Editing an antibody Fv against a DUF2141 domain-containing protein

The target was a DUF2141 domain-containing protein from a marine sediment metagenome.

Target sequence: MSRWLLIALVGLLGWVPPAPSVSLRVQPRIAFVPVVWIVSVRVPPHPENRYLVIGYRMDGEDGWTTVSSMTLDGENERESPLGPRGREIRQTRPGSYTMLAQVKNGLGAVTAQDKARLRVLKWGG

Starting Fv, with heavy (H:) and light (L:) chains each numbered sequentially: VH: QVQLVQSGAEVKKPGASVKVSCETSGYTFTDYWISWVRQAPGHGLEWMGWINPYSGNTNYAQKLQGRVTMTTDTSTSTAYMELRSLRSDDTAVYYCARDFDFPLDEYYWGQGTLVTVSS VL: DIQMTQSPSSVSASVGDRVTITCRASQGIIHNLAWFQHKPGKAPKLLIYAAFIRASGVPSRFSGSGSGTDFTLTISSLQPEDFATYYCQQQYGQTYTFGQGTRLEIK

Computed backbone of the complex, before any changes:
């Protein structure tokens, strides 16, 4: 491969289109009952974005509790789909939890995800 | 047994960059955030930032924004912290730490990496 | 950008003494505060998280209290191994912040 071809290939390989992404923020991560989780999500616009699913589950349980299940409008989508302040979730059950956010394309495939681990503590030890 | 092993001491000149590695073992790497903390001689602890290895998302202390990059390699269960445009006041011991476990009983630290910035 | 202010900067005390260290946050952080012990040449050690909860293996002479903006670490009866520097850290915000530290020295 010629020196000029290598320079051209390095230039092309240096360009990477943005990948789909999602950033999940939950606070507080550790608190005593009762807790209000403030859940916020940032989803940069992307032409493949079609769905956002956010749920949580106490570790060791099978079922998910849905926080949000919504459609996304690709590049027209707002970057903060839950709104500028996010969503408040009240939790009264002590335990360890996992919150999961998933962005899906039009075929339903997960193209980006994020998770947060949360701990809800009981007063009195 | 959870273990965090950091790369060895480094000596750098002002204006250079340093990249410290933190190889983890004994747990599921992507389940826990990694924090980076430093201590300059004669100074207190300074939190630098965290990275979530599951997603690659980061947050940095405002003082370091623009000069620090934290990354991970999940295939080797290794976290990295790169600090650019080094100054003499970046001389410090740098620690990686696994953030809170669930249950929240344990916080694990690397052994520390001395980075010396001198002309 | 949550600032943490510790008081005092240093304490001189004897084995058996009761020592109190305080930490004030520039805004409310609920219970999202940890206390660390740091000895020269060693990594920091978590003592207290969630303002009140002792980490695994931490002796009962260490206790934490407070909420909102004002927090306290108490050592009820100092032991020789307790001479160290102590840091609070807020863990509420998007970024974490240490207090400036309190050096506990033998008298």
């Amino acid at each position: 491969m010629s020196r000029w071809l290598l320079i051209a290939l390095v230039g092309l390989l240096g360009w990477v289109p943005p990948a789909p992404s999602v950033s999940l923020r939950v606070q507080p991560r550790i608190a005593f009952v009762p807790v209000v989780w403030i859940v916020s999500v940032r989803v940069p616009p992307h032409p493949e974005n079609r769905y956002l699913v956010i749920g949580y589950r106490m570790d060791g349980e099978d079922g998910w509790t849905t926080v949000s299940s919504m459609t996304l409008d690709g590049e027209n989508e707002r970057e903060s789909p839950l709104g500028p302040r996010g969503r408040e979730i009240r939790q009264t059950r002590p335990g360890s939890y996992t919150m999961l956010a998933q962005v899906k394309n039009g075929l339903g495939a997960v193209t980006a995800q994020d998770k947060a681990r949360l701990r809800v503590l009981k007063w009195g030890g | 047994q959870v273990q965090l092993v950091q790369s060895g001491a480094e000596v750098k000149k002002p204006g250079a960059s340093v990249k410290v590695s933190c190889e983890t073992s004994g747990y599921t790497f992507t389940d826990y955030w990694i924090s980076w903390v430093r201590q300059a001689p004669g100074h207190g602890l300074e939190w630098m930032g965290w990275i979530n290895p599951y997603s690659g998302n980061t947050n940095y202390a405002q003082k370091l924004q623009g000069r620090v990059t934290m990354t991970t390699d999940t295939s080797t269960s290794t976290a990295y912290m790169e600090l650019r445009s080094l100054r003499s006041d970046d001389t410090a011991v740098y620690y990686c730490a696994r953030d809170f476990d669930f249950p929240l009983d344990e916080y694990y630290w690397g052994q520390g990496t001395l980075v010396t910035v001198s002309s | 950008d949550i600032q943490m202010t510790q008081s005092p900067s240093s304490v001189s005390a004897s084995v058996g003494d009761r020592v109190t260290i305080t930490c004030r946050a520039s805004q409310g952080i609920i219970h999202n505060l940890a206390w660390f012990q740091h000895k020269p040449g060693k990594a920091p050690k978590l003592l207290i998280y969630a303002a009140f909860i002792r980490a695994s293996g931490v002796p009962s002479r260490f206790s934490g209290s407070g909420s909102g903006t004002d927090f306290t670490l108490t050592i009820s009866s100092l032991q020789p191994e307790d001479f160290a520097t102590y840091y609070c850290q807020q863990q509420y915000g998007q970024t974490y912040t240490f207090g400036q530290g309190t050096r506990l020295e033998i008298k």

All structures and binding changes described here came from computational prediction, and none was measured in the lab.

The first trial made the edit H:Y54F in CDR-H2, which appeared to boost predicted binding greatly. The tyrosine had hydrogen-bonded to target Q113 and rested against Q113, D114 and K115. Phenylalanine gave up the hydrogen bond, kept all three neighbours and also reached target L100. The likely explanation was that a ring without a polar hydroxyl sat more comfortably beside a leucine. The variant became the parent sequence, the one on which further edits were made.

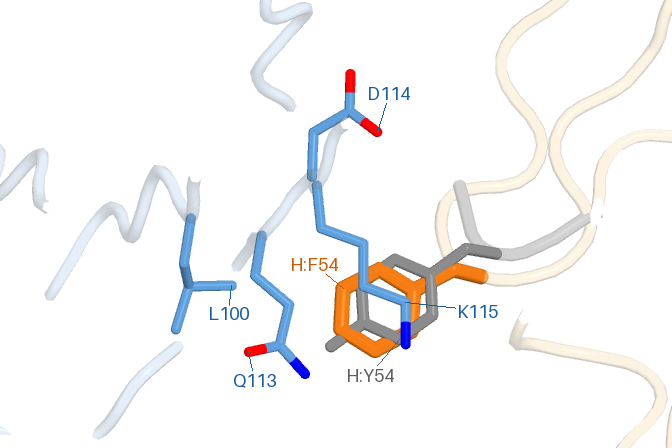
H:Y54F with target L100, Q113, D114 and K115, showing the old side chain in gray, the new one in orange and target residues in blue. Here and below, any dashes link polar atoms that lie close in one sampled model; the text goes by what most predictions agree on, which may be fewer bonds.

The second trial enlarged the same ring with H:F54W, and the predicted consequence for complex formation was a large loss. Tryptophan still lay along target Q113, D114 and K115, but no longer met L100. Elsewhere, L:Q94 switched its hydrogen bond from target R25 to Q27. Both tyrosine and tryptophan had now missed L100 and fared much worse than phenylalanine, suggesting that the site suited a compact, wholly nonpolar ring. H:F54 stayed.

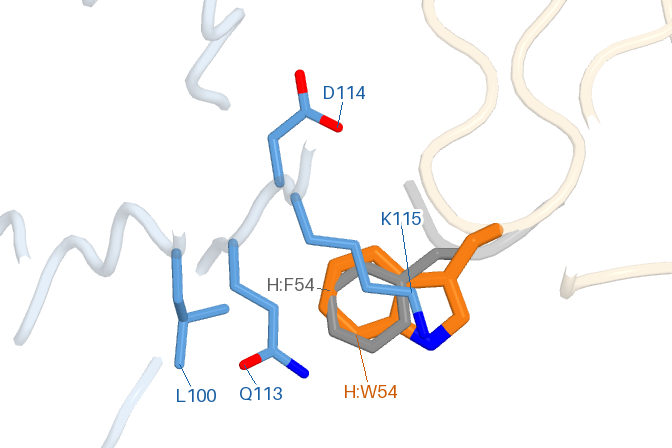
H:F54W with target L100, Q113, D114 and K115.

In the L:Q94W variant, altered in CDR-L3, predicted recognition of the target was poorer than in the parent sequence. Glutamine had both leaned on target R25 and hydrogen-bonded to it, whereas tryptophan only leaned on it. An indole cannot accept a hydrogen bond from arginine as an amide can, although its bulk may equally have been the problem. The edit was dropped.

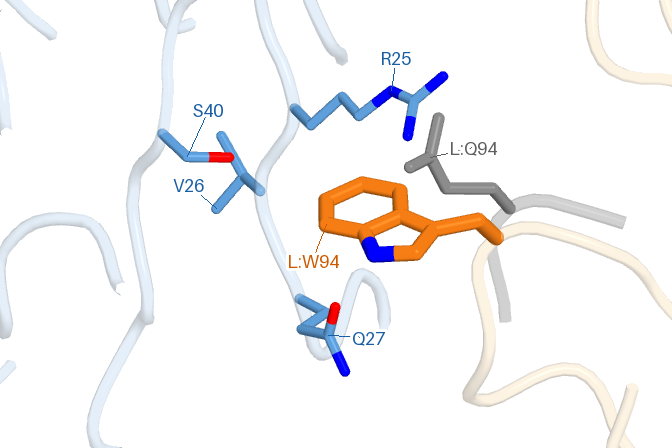
L:Q94W with target R25, V26, Q27 and S40.

Next came H:D31Y in CDR-H1, which appeared to compromise predicted binding severely. The aspartate had formed a salt bridge with target K115, and with tyrosine in its place the Fv could not be positioned reliably on the target. There were thus no new contacts to interpret, but trading a small anion for a large neutral ring plausibly removed an important charge pairing. The aspartate was retained.

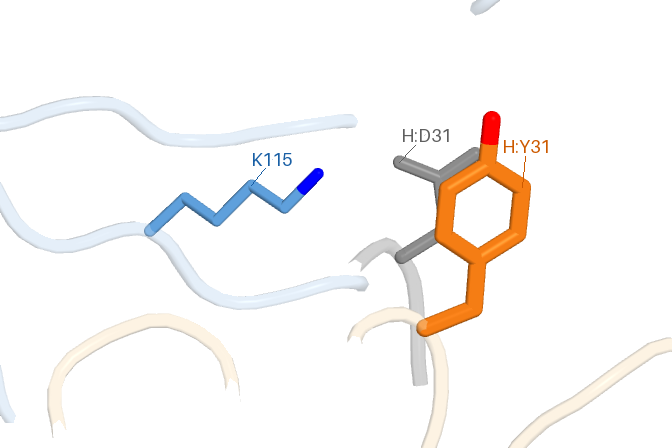
H:D31Y with target K115.

For H:F102Y in CDR-H3, the modelled effect on complex formation was negligible. Phenylalanine had lain against target R117, L118 and R119, and tyrosine kept the two arginines while losing the leucine. Either ring can rest along an arginine side chain, which may be why a hydroxyl mattered so much less here than at H:54. With nothing gained, the parent sequence was unchanged.

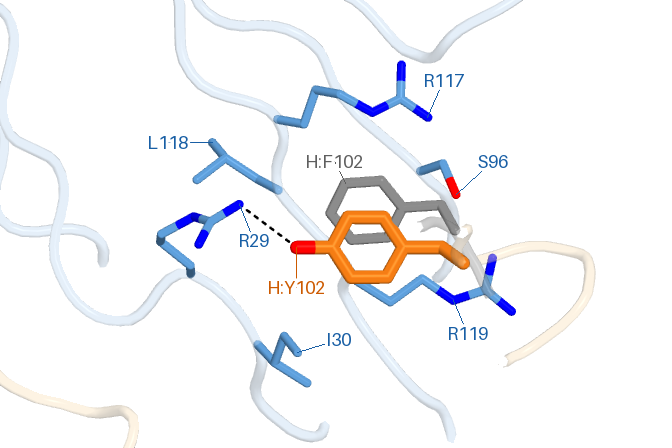
H:F102Y with target R29, I30, S96, R117, L118 and R119.

With H:F100N, in the same loop, computed recognition fell below that of the parent sequence. The phenylalanine had sat against target R29 and I30. Asparagine replaced that packing with a hydrogen bond to R29, and neighbouring H:D101 came into contact with target R117. These additions apparently did not make up for removing a large hydrophobic ring, and the edit was discarded.

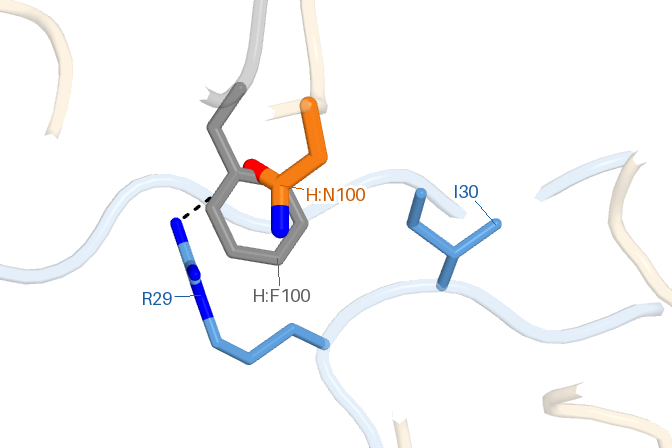
H:F100N with target R29 and I30.

The CDR-H1 edit H:Y32Q appeared to be neutral for predicted binding. Tyrosine had pressed against target R117 and hydrogen-bonded to it, while glutamine only grazed it. The hydrogen bond between L:Q94 and target R25 also disappeared. That these interactions could go at so little cost suggested that they were not essential. The parent sequence kept its tyrosine.

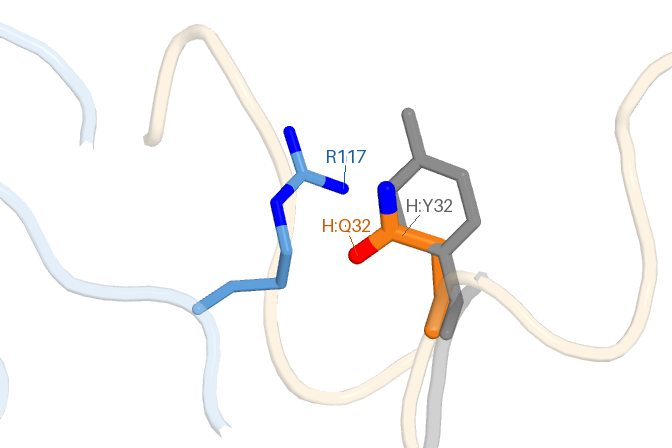
H:Y32Q with target R117.

Shortening a CDR-H2 side chain with H:N57S brought a predicted loss in complex formation. Asparagine had nestled against target S23 and made hydrogen bonds to S23, D114 and the backbone of V22. Serine merely brushed S23 and D114, and H:F54 lost its contact with target L100. Serine was probably too short to bridge these two stretches of the target, as an amide that both donates and accepts hydrogen bonds could. H:N57 remained.

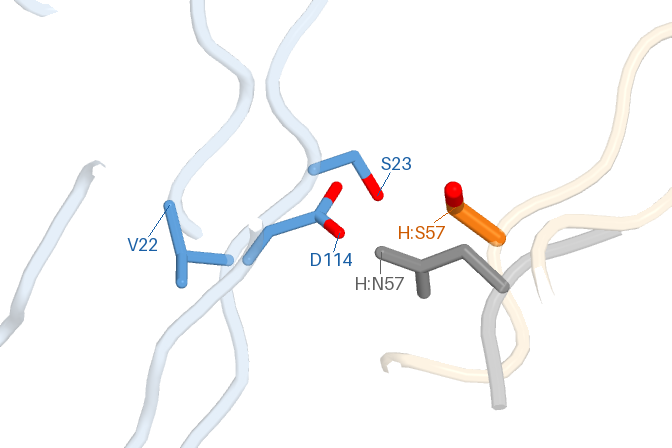
H:N57S with target V22, S23 and D114.

In the H:F100D variant, which added a negative charge to CDR-H3, recognition was predicted to be weaker than in the parent sequence. Aspartate left the ring's partners, target R29 and I30, to lie against R117 in a salt bridge, while H:D101 picked up a contact with R29. An acid might seem a natural match for an arginine-rich surface, but as with asparagine, a new polar interaction seemed to be worth less than the ring. The edit was not kept.

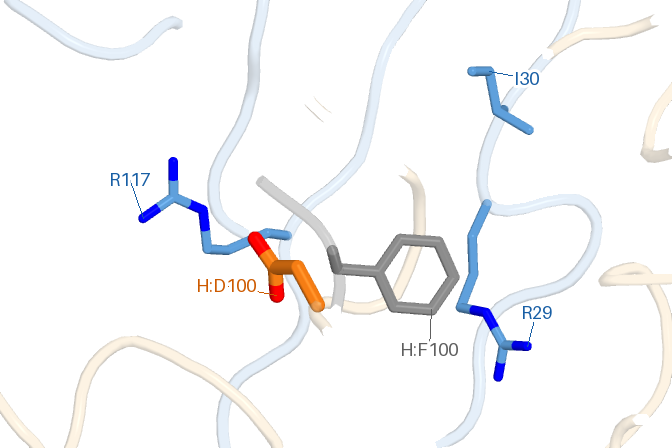
H:F100D with target R29, I30 and R117.

The tenth trial made the edit L:Y96L in CDR-L3, which appeared to strengthen predicted binding. Tyrosine had hydrogen-bonded to target R29, whereas leucine made no consistent contact with the target, and L:Q94 lost its hydrogen bond to R25 as well. The contacts did not explain the gain. A smaller side chain may have let the surrounding loops settle differently, but that was only a guess. L:Y96L joined H:Y54F in the parent sequence.

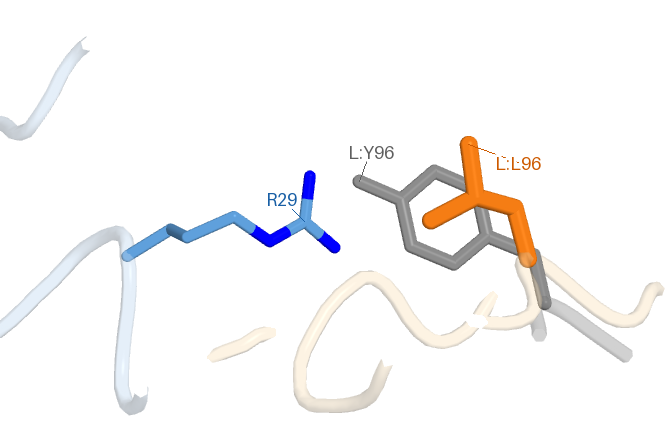
L:Y96L with target R29.

Placing a proline in CDR-H3 with H:L104P made no real difference to modelled complex formation. In the new parent sequence the leucine had no stable partner on the target, and proline only skimmed target I30. H:F102 slipped away from target L118. The position seemed to contribute little directly and to tolerate a more constrained backbone, but the edit was not carried forward.

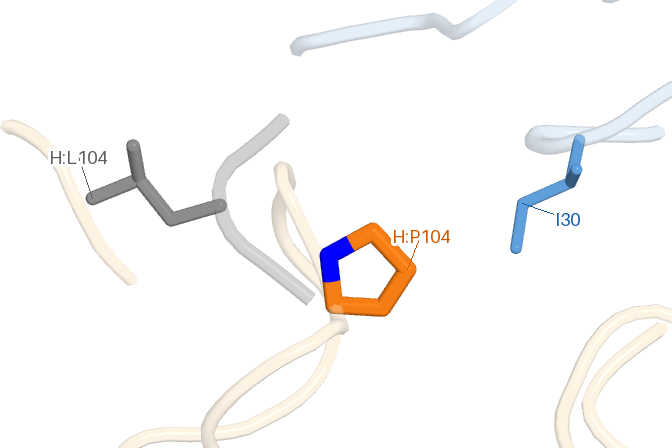
H:L104P with target I30, the old binder superimposed on the new pose.

In the H:F54Y variant, which restored the original CDR-H2 residue, predicted recognition was far poorer than in the parent sequence. Phenylalanine had been seated against target L100, Q113, D114 and K115, while the tyrosine version gave no trustworthy arrangement of the complex. This mirrored the first trial and indicated that the preference for a ring without a hydroxyl persisted with L:L96 present. Phenylalanine stayed.

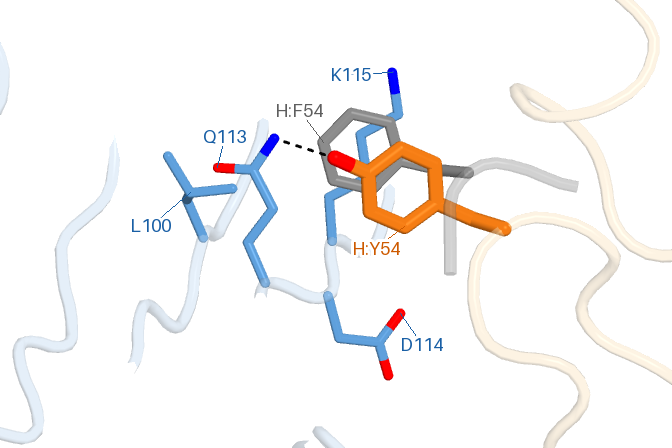
H:F54Y with target L100, Q113, D114 and K115.

Back in CDR-H3, H:F100T appeared to weaken predicted binding sharply. In this parent sequence H:F100 no longer held a consistent target contact, and neither did threonine. The losses lay elsewhere, as H:F102 parted from target L118 and L:I53 from target L121. Asparagine, aspartate and threonine, all smaller and more polar, had each fared worse than phenylalanine, so the ring may have helped shape the loop and position its neighbours. The edit was rejected.

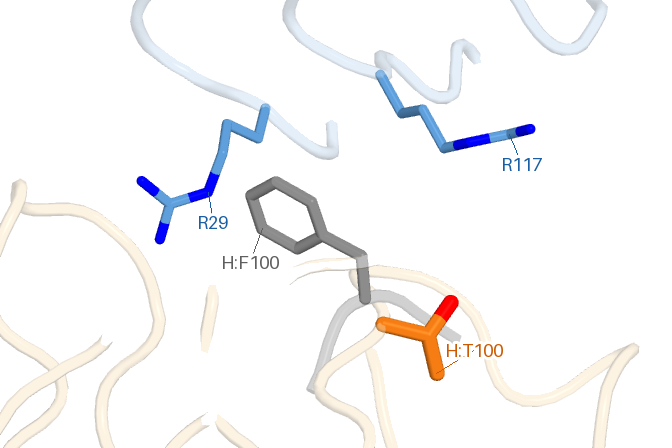
H:F100T with target R29 and R117.

Removing a hydroxyl in CDR-H1 with H:Y32F left predicted complex formation about where it was. By this point the tyrosine rested against target R117 without a hydrogen bond, and phenylalanine did the same. H:F102 again lost touch with target L118. Together with the glutamine result, this marked H:32 as a fairly permissive position, and the parent sequence was left alone.

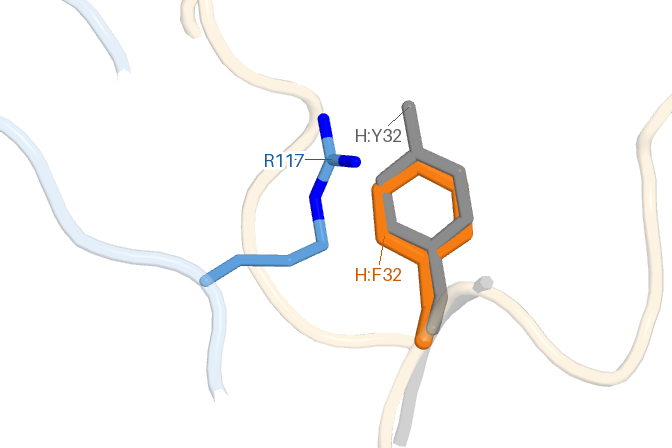
H:Y32F with target R117.

In the L:Q91E variant, changed in CDR-L3, computed recognition roughly equalled that of the parent sequence. Glutamine had made glancing contact with target I30, and glutamate made similarly faint contact with R29 and I30, while L:I53 lost target L121. The new charge formed no salt bridge with R29, which may be why it brought no benefit. The glutamine was kept.

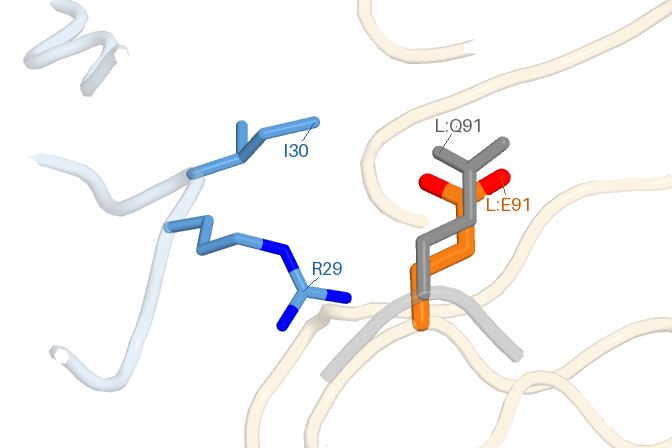
L:Q91E with target R29 and I30.

The edit H:T30S in CDR-H1 appeared neither to help nor to harm predicted binding. Threonine and serine each only just reached target K115. The methyl group that distinguishes them presumably did little at this fringe of the interface, and the edit was not adopted.

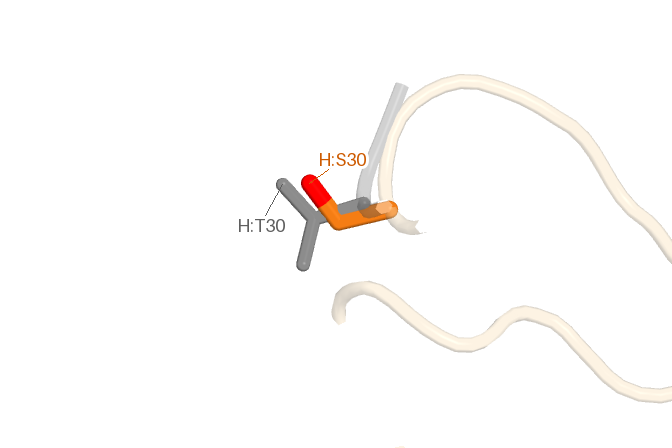
H:T30S, with no target residue close enough to be drawn.

For H:N52L in CDR-H2, the predicted consequence for complex formation was a heavy loss. Asparagine had hydrogen-bonded to target D114 and to the backbone of K115, and the leucine variant yielded no dependable binding geometry. Leucine is close to asparagine in size, but its side chain cannot make hydrogen bonds, so it probably left those polar groups without a partner. The asparagine stayed.

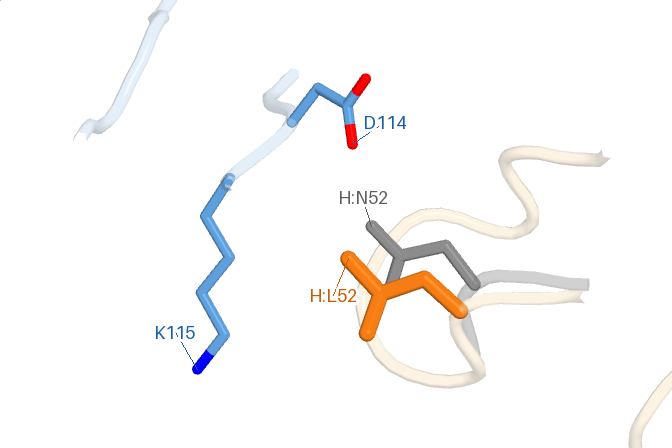
H:N52L with target D114 and K115, the variant superimposed on the earlier design's pose.

The best design overall carried H:Y54F and L:Y96L. It was predicted to bind far better than the starting Fv, and its interface was modelled with confidence.

Final sequence: VH: QVQLVQSGAEVKKPGASVKVSCETSGYTFTDYWISWVRQAPGHGLEWMGWINPFSGNTNYAQKLQGRVTMTTDTSTSTAYMELRSLRSDDTAVYYCARDFDFPLDEYYWGQGTLVTVSS VL: DIQMTQSPSSVSASVGDRVTITCRASQGIIHNLAWFQHKPGKAPKLLIYAAFIRASGVPSRFSGSGSGTDFTLTISSLQPEDFATYYCQQQYGQTLTFGQGTRLEIK

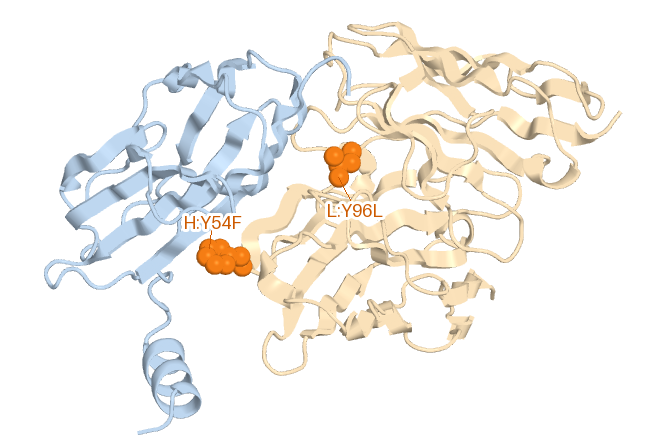
The whole final complex, with the target in pale blue, the binder in pale orange and the side chains changed by H:Y54F and L:Y96L as orange spheres.

Against this target, the predictions most clearly favored a precise fit between CDR-H2 and the strand carrying target Q113, D114 and K115. That meant phenylalanine at H:54, where it also reached target L100, and asparagines at H:52 and H:57 to hydrogen-bond with D114 and the nearby target backbone. In CDR-H1, they favored aspartate at H:31, paired with target K115. Tyrosine or tryptophan at H:54, leucine at H:52, serine at H:57 and tyrosine at H:31 were the choices to avoid.

In the CDR3 loops, the predictions favored phenylalanine over small polar residues at H:100, even when those offered a hydrogen bond or salt bridge. They accepted either phenylalanine or tyrosine at H:102 against target R117 and R119, and preferred leucine to tyrosine at L:96 and glutamine to tryptophan at L:94. The edits tried at H:30, H:32, H:104 and L:91 made little difference. Other contacts went untested, including H:W33 on target R29, H:S55 on target D114, and the cluster of L:H31, L:A50, L:F52 and L:I53 around target F32. Overall, the predictions favored well-fitted nonpolar rings alongside an intact polar network around target D114 and K115, and gave no reward for the extra bulk or negative charge that was tried.